# Side-chain replacements in a minibinder for an Oleaceae protein

The target was a pectinesterase inhibitor domain-containing protein from Oleaceae.

Target sequence: MAIGKFNSFSFFLLAIVASIFTQHASATSIDASSLCKSSKDKDLCATMVNGATNWHDAIGNAINATLSVANELQSKSGFVAASIANLPPSIKETCKESFQTTSDMLHEGLEHLAAGDNSSLHTKLSAALDTECTDELSDHGVASPIANMIEDLHKKVSVCLAIMIQNENVTA

Starting minibinder sequence: MIDELLKIKDPALRRRRILEAFAEFRRRAAEVDRAADEVRRRYADDPERAREILKGIPRPRIPVKADVEAHHLLLQ

Co-folded model of the target and the binder:
């Protein structure tokens, strides 16, 4: 008798929770699809927006994901640092400057995002895509394991720019 | 500007012209940032006036759709 009443109450609560999750999941799916509409790599973009349900949080999450890669490329110890140190000197300096530029622009972009200055944010994201390191590696025929990380970095900056398109305040 | 460069049919020339345009864009953006930092320093005691002056400093811009297309071409 009492167990049956408790079981009925539990089923009622589960049904309410399931209805709430269904509505939330549907809204989240719609928001993620629209935020990544212009991205060539929609799966990467969805990962980078990391469950954000509005443009401001989505672009912030995407910039932070990109900054993590830029910071790894600037690491002073470990495999990345060793790989950079072994590059020909002129290429090494170009690559160090490129990674520093990308990191600085992404940090300044986050500051502009927090201030609501989306025009300056766009300027910083455009400046963050620096291809000089990969161009030097390619032009001199230098194979390096960091090339895959640099490609990942560039794809992530491109995702950030694609998310920018979804904010009408930055168009025209 | 960038959107006109996207119409160049020769891929090697198009890539070179786009890279030159982004280098110029980065140079101009750095000049604006230095000017903005000088305004903030000069008017450190009057931040409202500093903000008013900063609104008057034009920032270099690229239409976002052209920017995304140009970056996709550079990553090929």
């Amino acid at each position: 008798m009492a167990i049956g009443k408790f079981n009925s109450f539990s089923f009622f609560l589960l049904a309410i929770v399931a209805s709430i999750f269904t509505q939330h999941a549907s809204a989240t799916s719609i928001d993620a699809s629209s935020l990544c509409k212009s991205s060539k790599d929609k799966d990467l973009c969805a990962t980078m927006v990391n469950g954000a349900t509005n443009w401001h949080d989505a672009i912030g999450n995407a910039i932070n994901a990109t900054l993590s890669v830029a910071n790894e490329l600037q690491s002073k110890s470990g495999f990345v640092a060793a790989s950079i140190a072994n590059l020909p000197p002129s290429i090494k300096e170009t690559c160090k400057e490129s990674f520093q530029t990308t990191s600085d622009m992404l940090h300044e972009g986050l500051e502009h995002l927090a201030a609501g200055d989306n025009s300056s944010l766009h300027t910083k994201l455009s400046a963050a895509l620096d291809t000089e390191c990969t161009d030097e590696l390619s032009d001199h025929g230098v194979a390096s394991p960091i090339a895959n990380m640099i490609e990942d970095l560039h794809k992530k900056v491109s995702v950030c720019l694609a998310i920018m398109i979804q904010n009408e305040n930055v168009t025209a | 500007m960038i959107d006109e460069l996207l119409k160049i049919k020769d891929p090697a020339l198009r890539r070179r012209r786009i890279l030159e345009a982004f280098a110029e864009f980065r140079r101009r953006a750095a000049e604006v940032d230095r000017a903005a930092d000088e305004v903030r320093r000069r008017y450190a005691d009057d931040p409202e006036r500093a903000r008013e002056i900063l609104k008057g400093i034009p920032r270099p811009r690229i239409p976002v759709k052209a920017d995304v297309e140009a970056h996709h071409l550079l990553l090929q």

All structures and binding outcomes here were predicted by computation, and none was measured.

1. Put simply, Asp67Ser was predicted to make the binder stick less tightly. In binder helix 4, Asp67 had hydrogen-bonded to target His122 and Ser126 and rested against Leu161. Serine may have been too short to take over, but the candidate could not be placed reliably. The starting design remained the current lead.

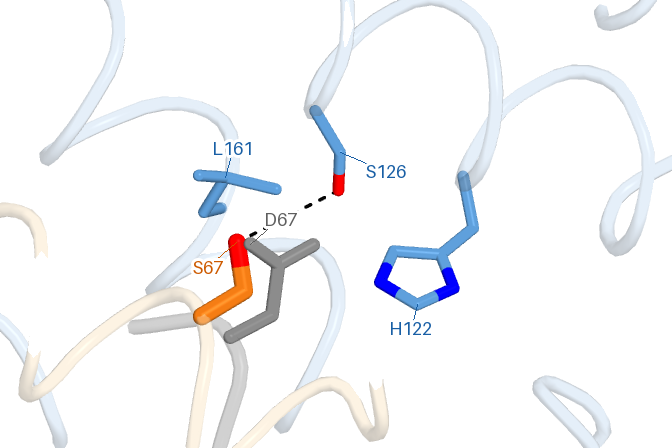
Asp67Ser is shown with the old side chain gray, the new one orange, and target His122, Ser126 and Leu161 blue. These views use one predicted model apiece and draw its polar contacts as dashes; the text follows the consensus of the predictions, so the two can differ.

2. As a result of Arg59Leu, predicted affinity increased. The binder's loop arginine had hydrogen-bonded to target Ser120, whereas leucine lay against both Ser120 and Thr123, suggesting that nonpolar packing suited this spot better. Binder Phe25 and Arg26 also gained contacts with target Ala127 and Asp130, respectively. This candidate became the current lead.

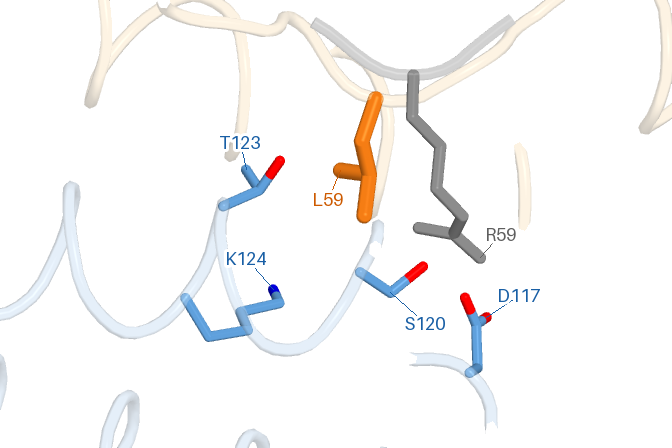
Arg59Leu is shown beside target Asp117, Ser120, Thr123 and Lys124.

3. The Val64Asn variant's modelled engagement with the target faded sharply. Val64, in binder helix 4, had nestled against target His122 and Ile165. A polar amide probably matched that partly greasy surface poorly, although no dependable bound arrangement emerged to confirm this. Valine stayed.

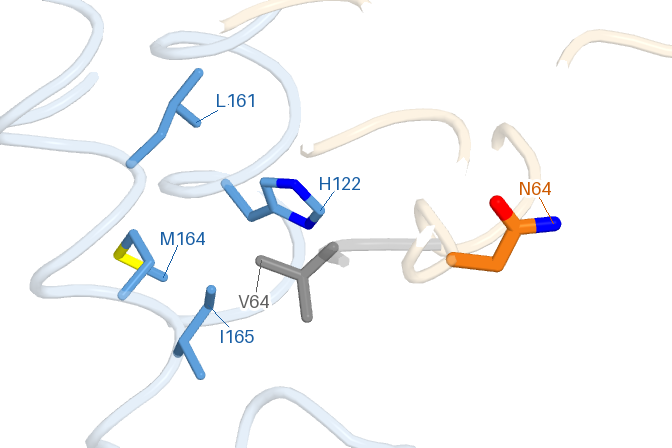
Val64Asn is overlaid on the earlier design's pose, near target His122, Leu161, Met164 and Ile165.

4. Ala36Arg greatly improved predicted binding. Alanine, in binder helix 2, had made no consistent contact, while the long, positive arginine reached target Asp117 to form a salt bridge, a plausible source of the gain. Binder Leu74 also settled against target Leu129. The replacement joined Arg59Leu in the current lead.

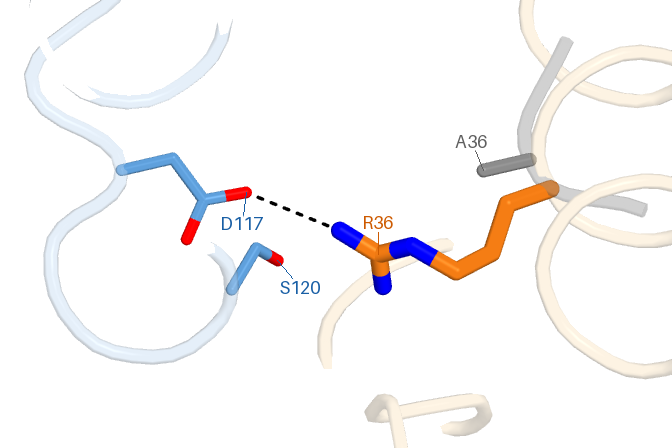
Ala36Arg appears near target Asp117 and Ser120, with the old binder overlaid on the new pose.

5. Put simply, Leu74Lys was expected to loosen the binder's hold considerably. Like leucine, the lysine in binder helix 4 touched target Leu129, and it added a hydrogen bond to that residue's backbone. The cost of placing a charge beside a hydrophobic side chain may have outweighed the new bond. Leucine was kept.

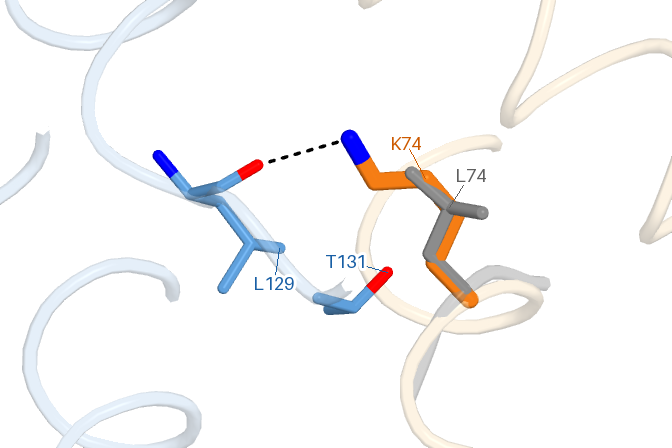
Leu74Lys is shown with target Leu129 and Thr131.

6. With Leu59Lys, computed affinity fell steeply. The binder's loop leucine had leaned on target Ser120 and Thr123, and the lysine candidate had no trustworthy placement. Together with the earlier arginine, this suggested that a flexible, positive side chain served less well here than a nonpolar one. The current lead stood.

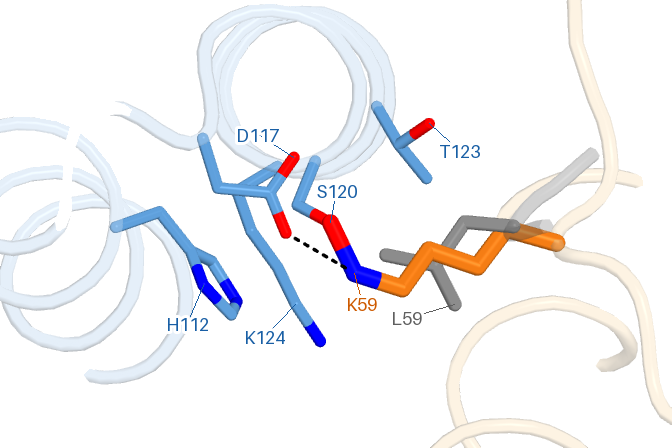
Leu59Lys is shown among target His112, Asp117, Ser120, Thr123 and Lys124.

7. The Arg36Met variant's engagement was predicted to fade markedly. Methionine, long but uncharged, lost the salt bridge from binder helix 2 to target Asp117 and found no lasting partner. New contacts from binder Leu19 to target Thr131 and binder Leu75 to target Lys155 did not compensate. Charge, more than length, seemed to matter, and Arg36 stayed.

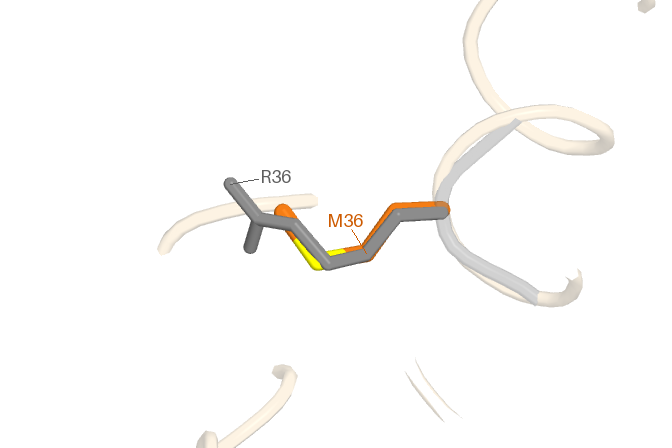
Arg36Met appears with the old binder overlaid on the new pose and no target residue near enough to draw.

8. Asp67Gln greatly weakened modelled binding. Glutamine hydrogen-bonded to the side chain and backbone of target Ser126, but no longer to His122. Binder Arg15 lost its salt bridge to target Asp135, and binder Leu74 left target Leu129, although binder Leu19 and Phe22 gained contacts. The longer side chain may have shifted how the binder sat, and it was not adopted.

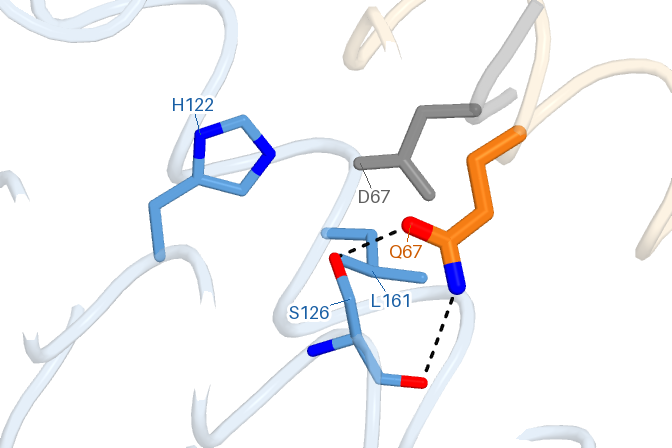
Asp67Gln is shown facing target His122, Ser126 and Leu161.

9. In short, Leu59His was predicted to make the binder stick far less tightly. Histidine in the binder loop hydrogen-bonded to target Ser120 and Lys124 and pressed against Thr123 and Lys124, where leucine had simply packed against Ser120 and Thr123. These contacts did not explain the drop, but leucine again outperformed a more polar residue and was retained.

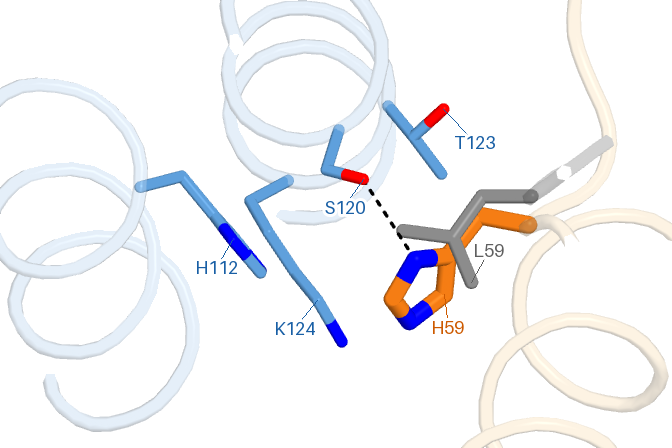
Leu59His is shown near target His112, Ser120, Thr123 and Lys124.

10. As a result of Arg61Pro + Leu74His, expected affinity decreased substantially. Binder loop residue Arg61 had formed a salt bridge with target Glu168, and Leu74 in helix 4 had touched target Leu129. Proline removed a charge and constrained the backbone, while histidine added polarity. The bound arrangement was uncertain, and neither replacement could be blamed alone. Both were dropped.

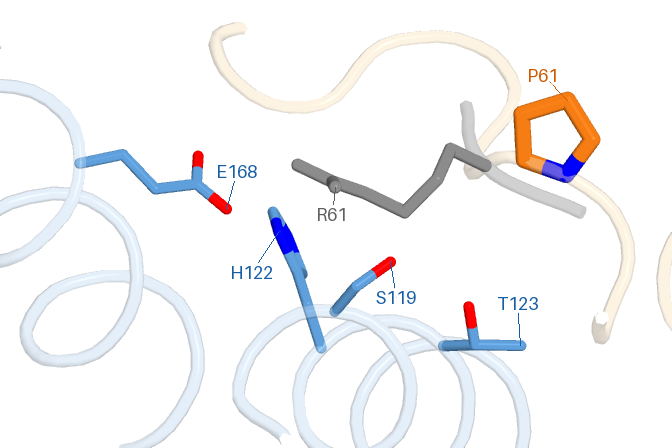
Arg61Pro is shown with target Ser119, His122, Thr123 and Glu168.

11. The Asp67Ala variant's computed engagement faded greatly. Alanine only grazed target Ser126 and Leu161, and losing aspartate's hydrogen bonding probably contributed to the decline. As with glutamine, binder Arg15 and Leu74 lost their partners, and new contacts from binder Phe22 and Arg26 did not make up the difference. The current lead was unchanged.

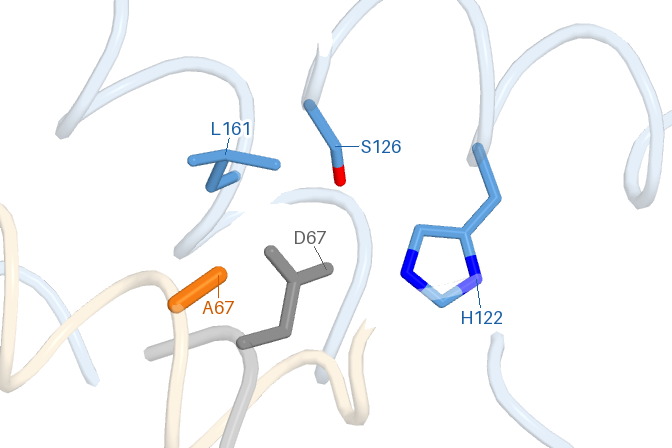
Asp67Ala is shown beside target His122, Ser126 and Leu161.

12. Phe22Val + Ala29Val improved predicted binding. Both lay in binder helix 2. Ala29 had only brushed target Thr123, whereas Val29 fitted against Met105, Thr123, Lys124 and Ala127. Binder position 22 traded a glancing contact with target Ser126 for equally light ones with Leu129 and Thr131. Binder Ala23 and Arg26 gained contacts, while the Arg15 salt bridge and some packing by Phe25 and Leu59 disappeared. Better filling at position 29 was a plausible explanation, but neither replacement was tried alone. Both entered the current lead.

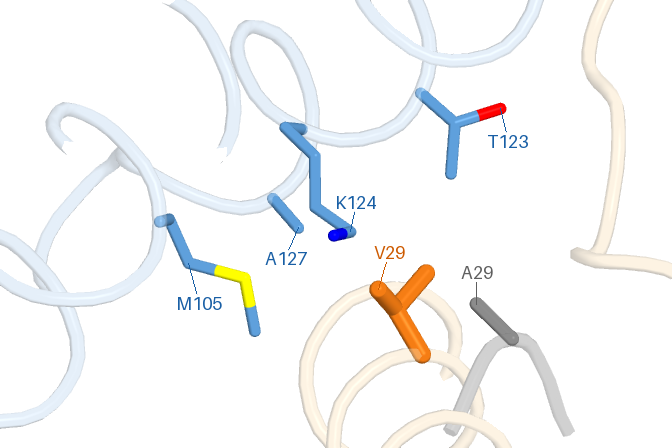
Ala29Val is shown among target Met105, Thr123, Lys124 and Ala127.

13. Put simply, Arg26Ser loosened the binder's predicted grip. From binder helix 2, Arg26 had formed a salt bridge with target Glu132 and hydrogen bonds to Ser98, Thr102 and the backbone from Ala127 to Leu129. Serine kept only the bond and packing with Ala127, apparently lacking the reach and charge for the rest. Arginine stayed.

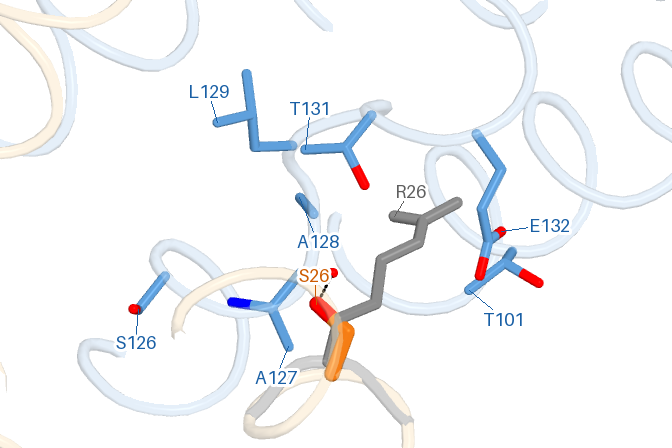
Arg26Ser is shown with target residues including Thr101, Ala127, Ala128, Leu129 and Glu132.

14. Following Pro60Lys + Val64Trp, modelled affinity dropped sharply. The backbone of binder loop residue Pro60 had hydrogen-bonded to target Thr123, and Val64 in helix 4 had met target His122 and Ile165. Lysine may have loosened the loop, or tryptophan may have crowded the site, but the paired candidate gave no reliable structure and did not separate these effects. Neither was kept.

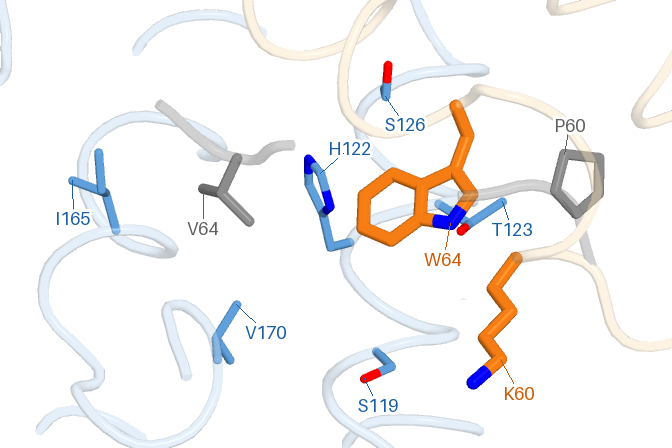
Pro60Lys + Val64Trp is overlaid on the earlier design's pose, near target residues including His122, Thr123 and Ile165.

15. The Arg26Met + Ala30Val variant's engagement was expected to fade considerably. In binder helix 2, methionine preserved packing with target Thr101 and Ala127 but none of arginine's polar bonds. Val30 skimmed target Thr101 and Met105, little more than alanine's light touch on Met105. Binder Arg27 picked up a salt bridge to target Glu132 without rescuing the candidate. The lost Arg26 network probably mattered, though valine's share was unknown, and the current lead stood.

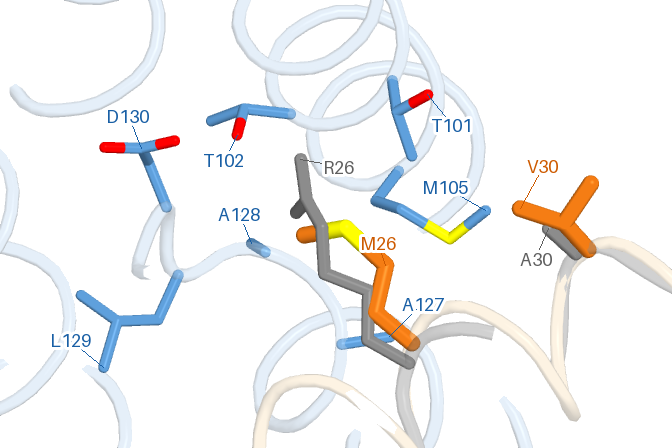
Arg26Met + Ala30Val is shown with target residues including Thr101, Thr102, Met105 and Ala127.

16. His72Asp had essentially no effect on predicted binding. Aspartate in binder helix 4 kept histidine's contact with target Lys40 and added a hydrogen bond to Ser158, while binder His71 gained contacts with target Ser126. The new bonds may merely have replaced bonds to water. The replacement was not carried forward.

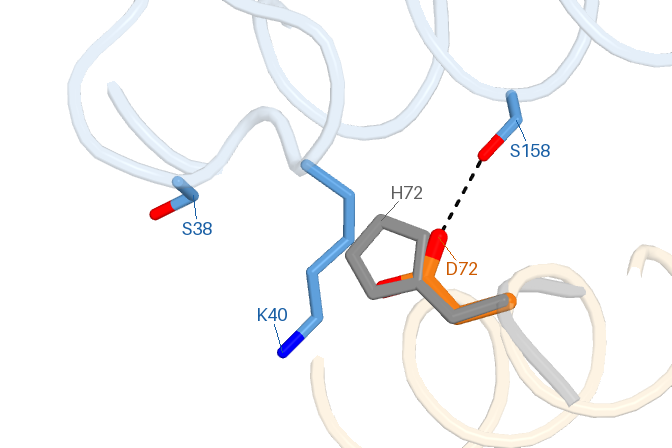
His72Asp is shown near target Ser38, Lys40 and Ser158.

17. Put simply, Asp67Asn was predicted to leave the binder sticking about as before. Asparagine kept the hydrogen bond to target Ser126 but lost contact with His122, while binder Val64 gained contact with target Val170. Neither the negative charge nor the His122 bond therefore seemed essential. Alongside serine, glutamine and alanine, this pointed to a need for a polar group of aspartate's length. The current lead kept Asp67.

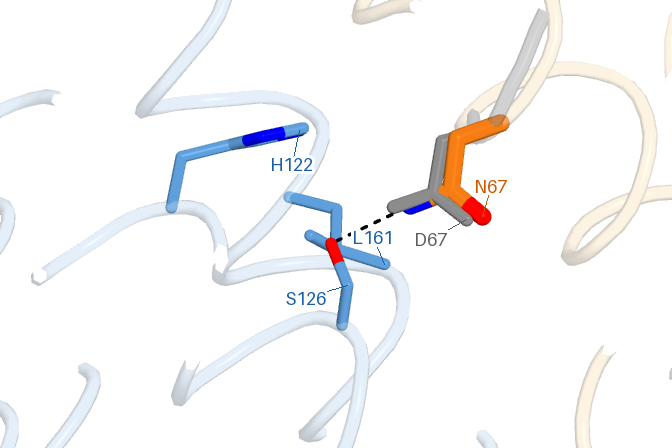
Asp67Asn is shown with target His122, Ser126 and Leu161.

The best design overall carried Phe22Val + Ala29Val + Ala36Arg + Arg59Leu and was predicted to bind far better than the start, with a confidently modelled interface.

Final sequence: MIDELLKIKDPALRRRRILEAVAEFRRRVAEVDRARDEVRRRYADDPERAREILKGIPLPRIPVKADVEAHHLLLQ

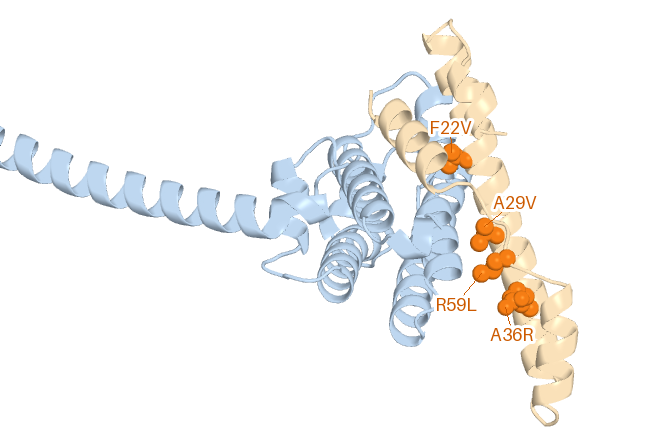
The whole final complex is shown with the target pale blue, the binder pale orange, and side chains that differ from the start as orange spheres.

Against this target, the predictions favored an interface built from two binder helices and a loop between them. In helix 2, they favored Arg26 for its polar network around target Ala127 and Glu132, flanked by nonpolar packing from Phe25 and Val29, the latter tested only with Val22. They also strongly favored arginine at binder position 36, although its salt bridge to target Asp117 was not among the final model's contacts. In the loop, leucine was the best residue tried at position 59.

In helix 4, the favored design placed Val64, Val68 and His71 against the target surface formed by His122, Leu129, Leu161 and Ile165, with aspartate or asparagine at binder position 67 to hydrogen-bond to target Ser126. Binder position 72 accepted histidine or aspartate. The predictions argued against lysine or histidine at binder position 59, asparagine at 64, lysine at 74, shorter or longer side chains at 67, and giving up Arg26 or Arg36. Overall, they favored side chains matched to their sites in size and polarity over those that merely added hydrogen bonds.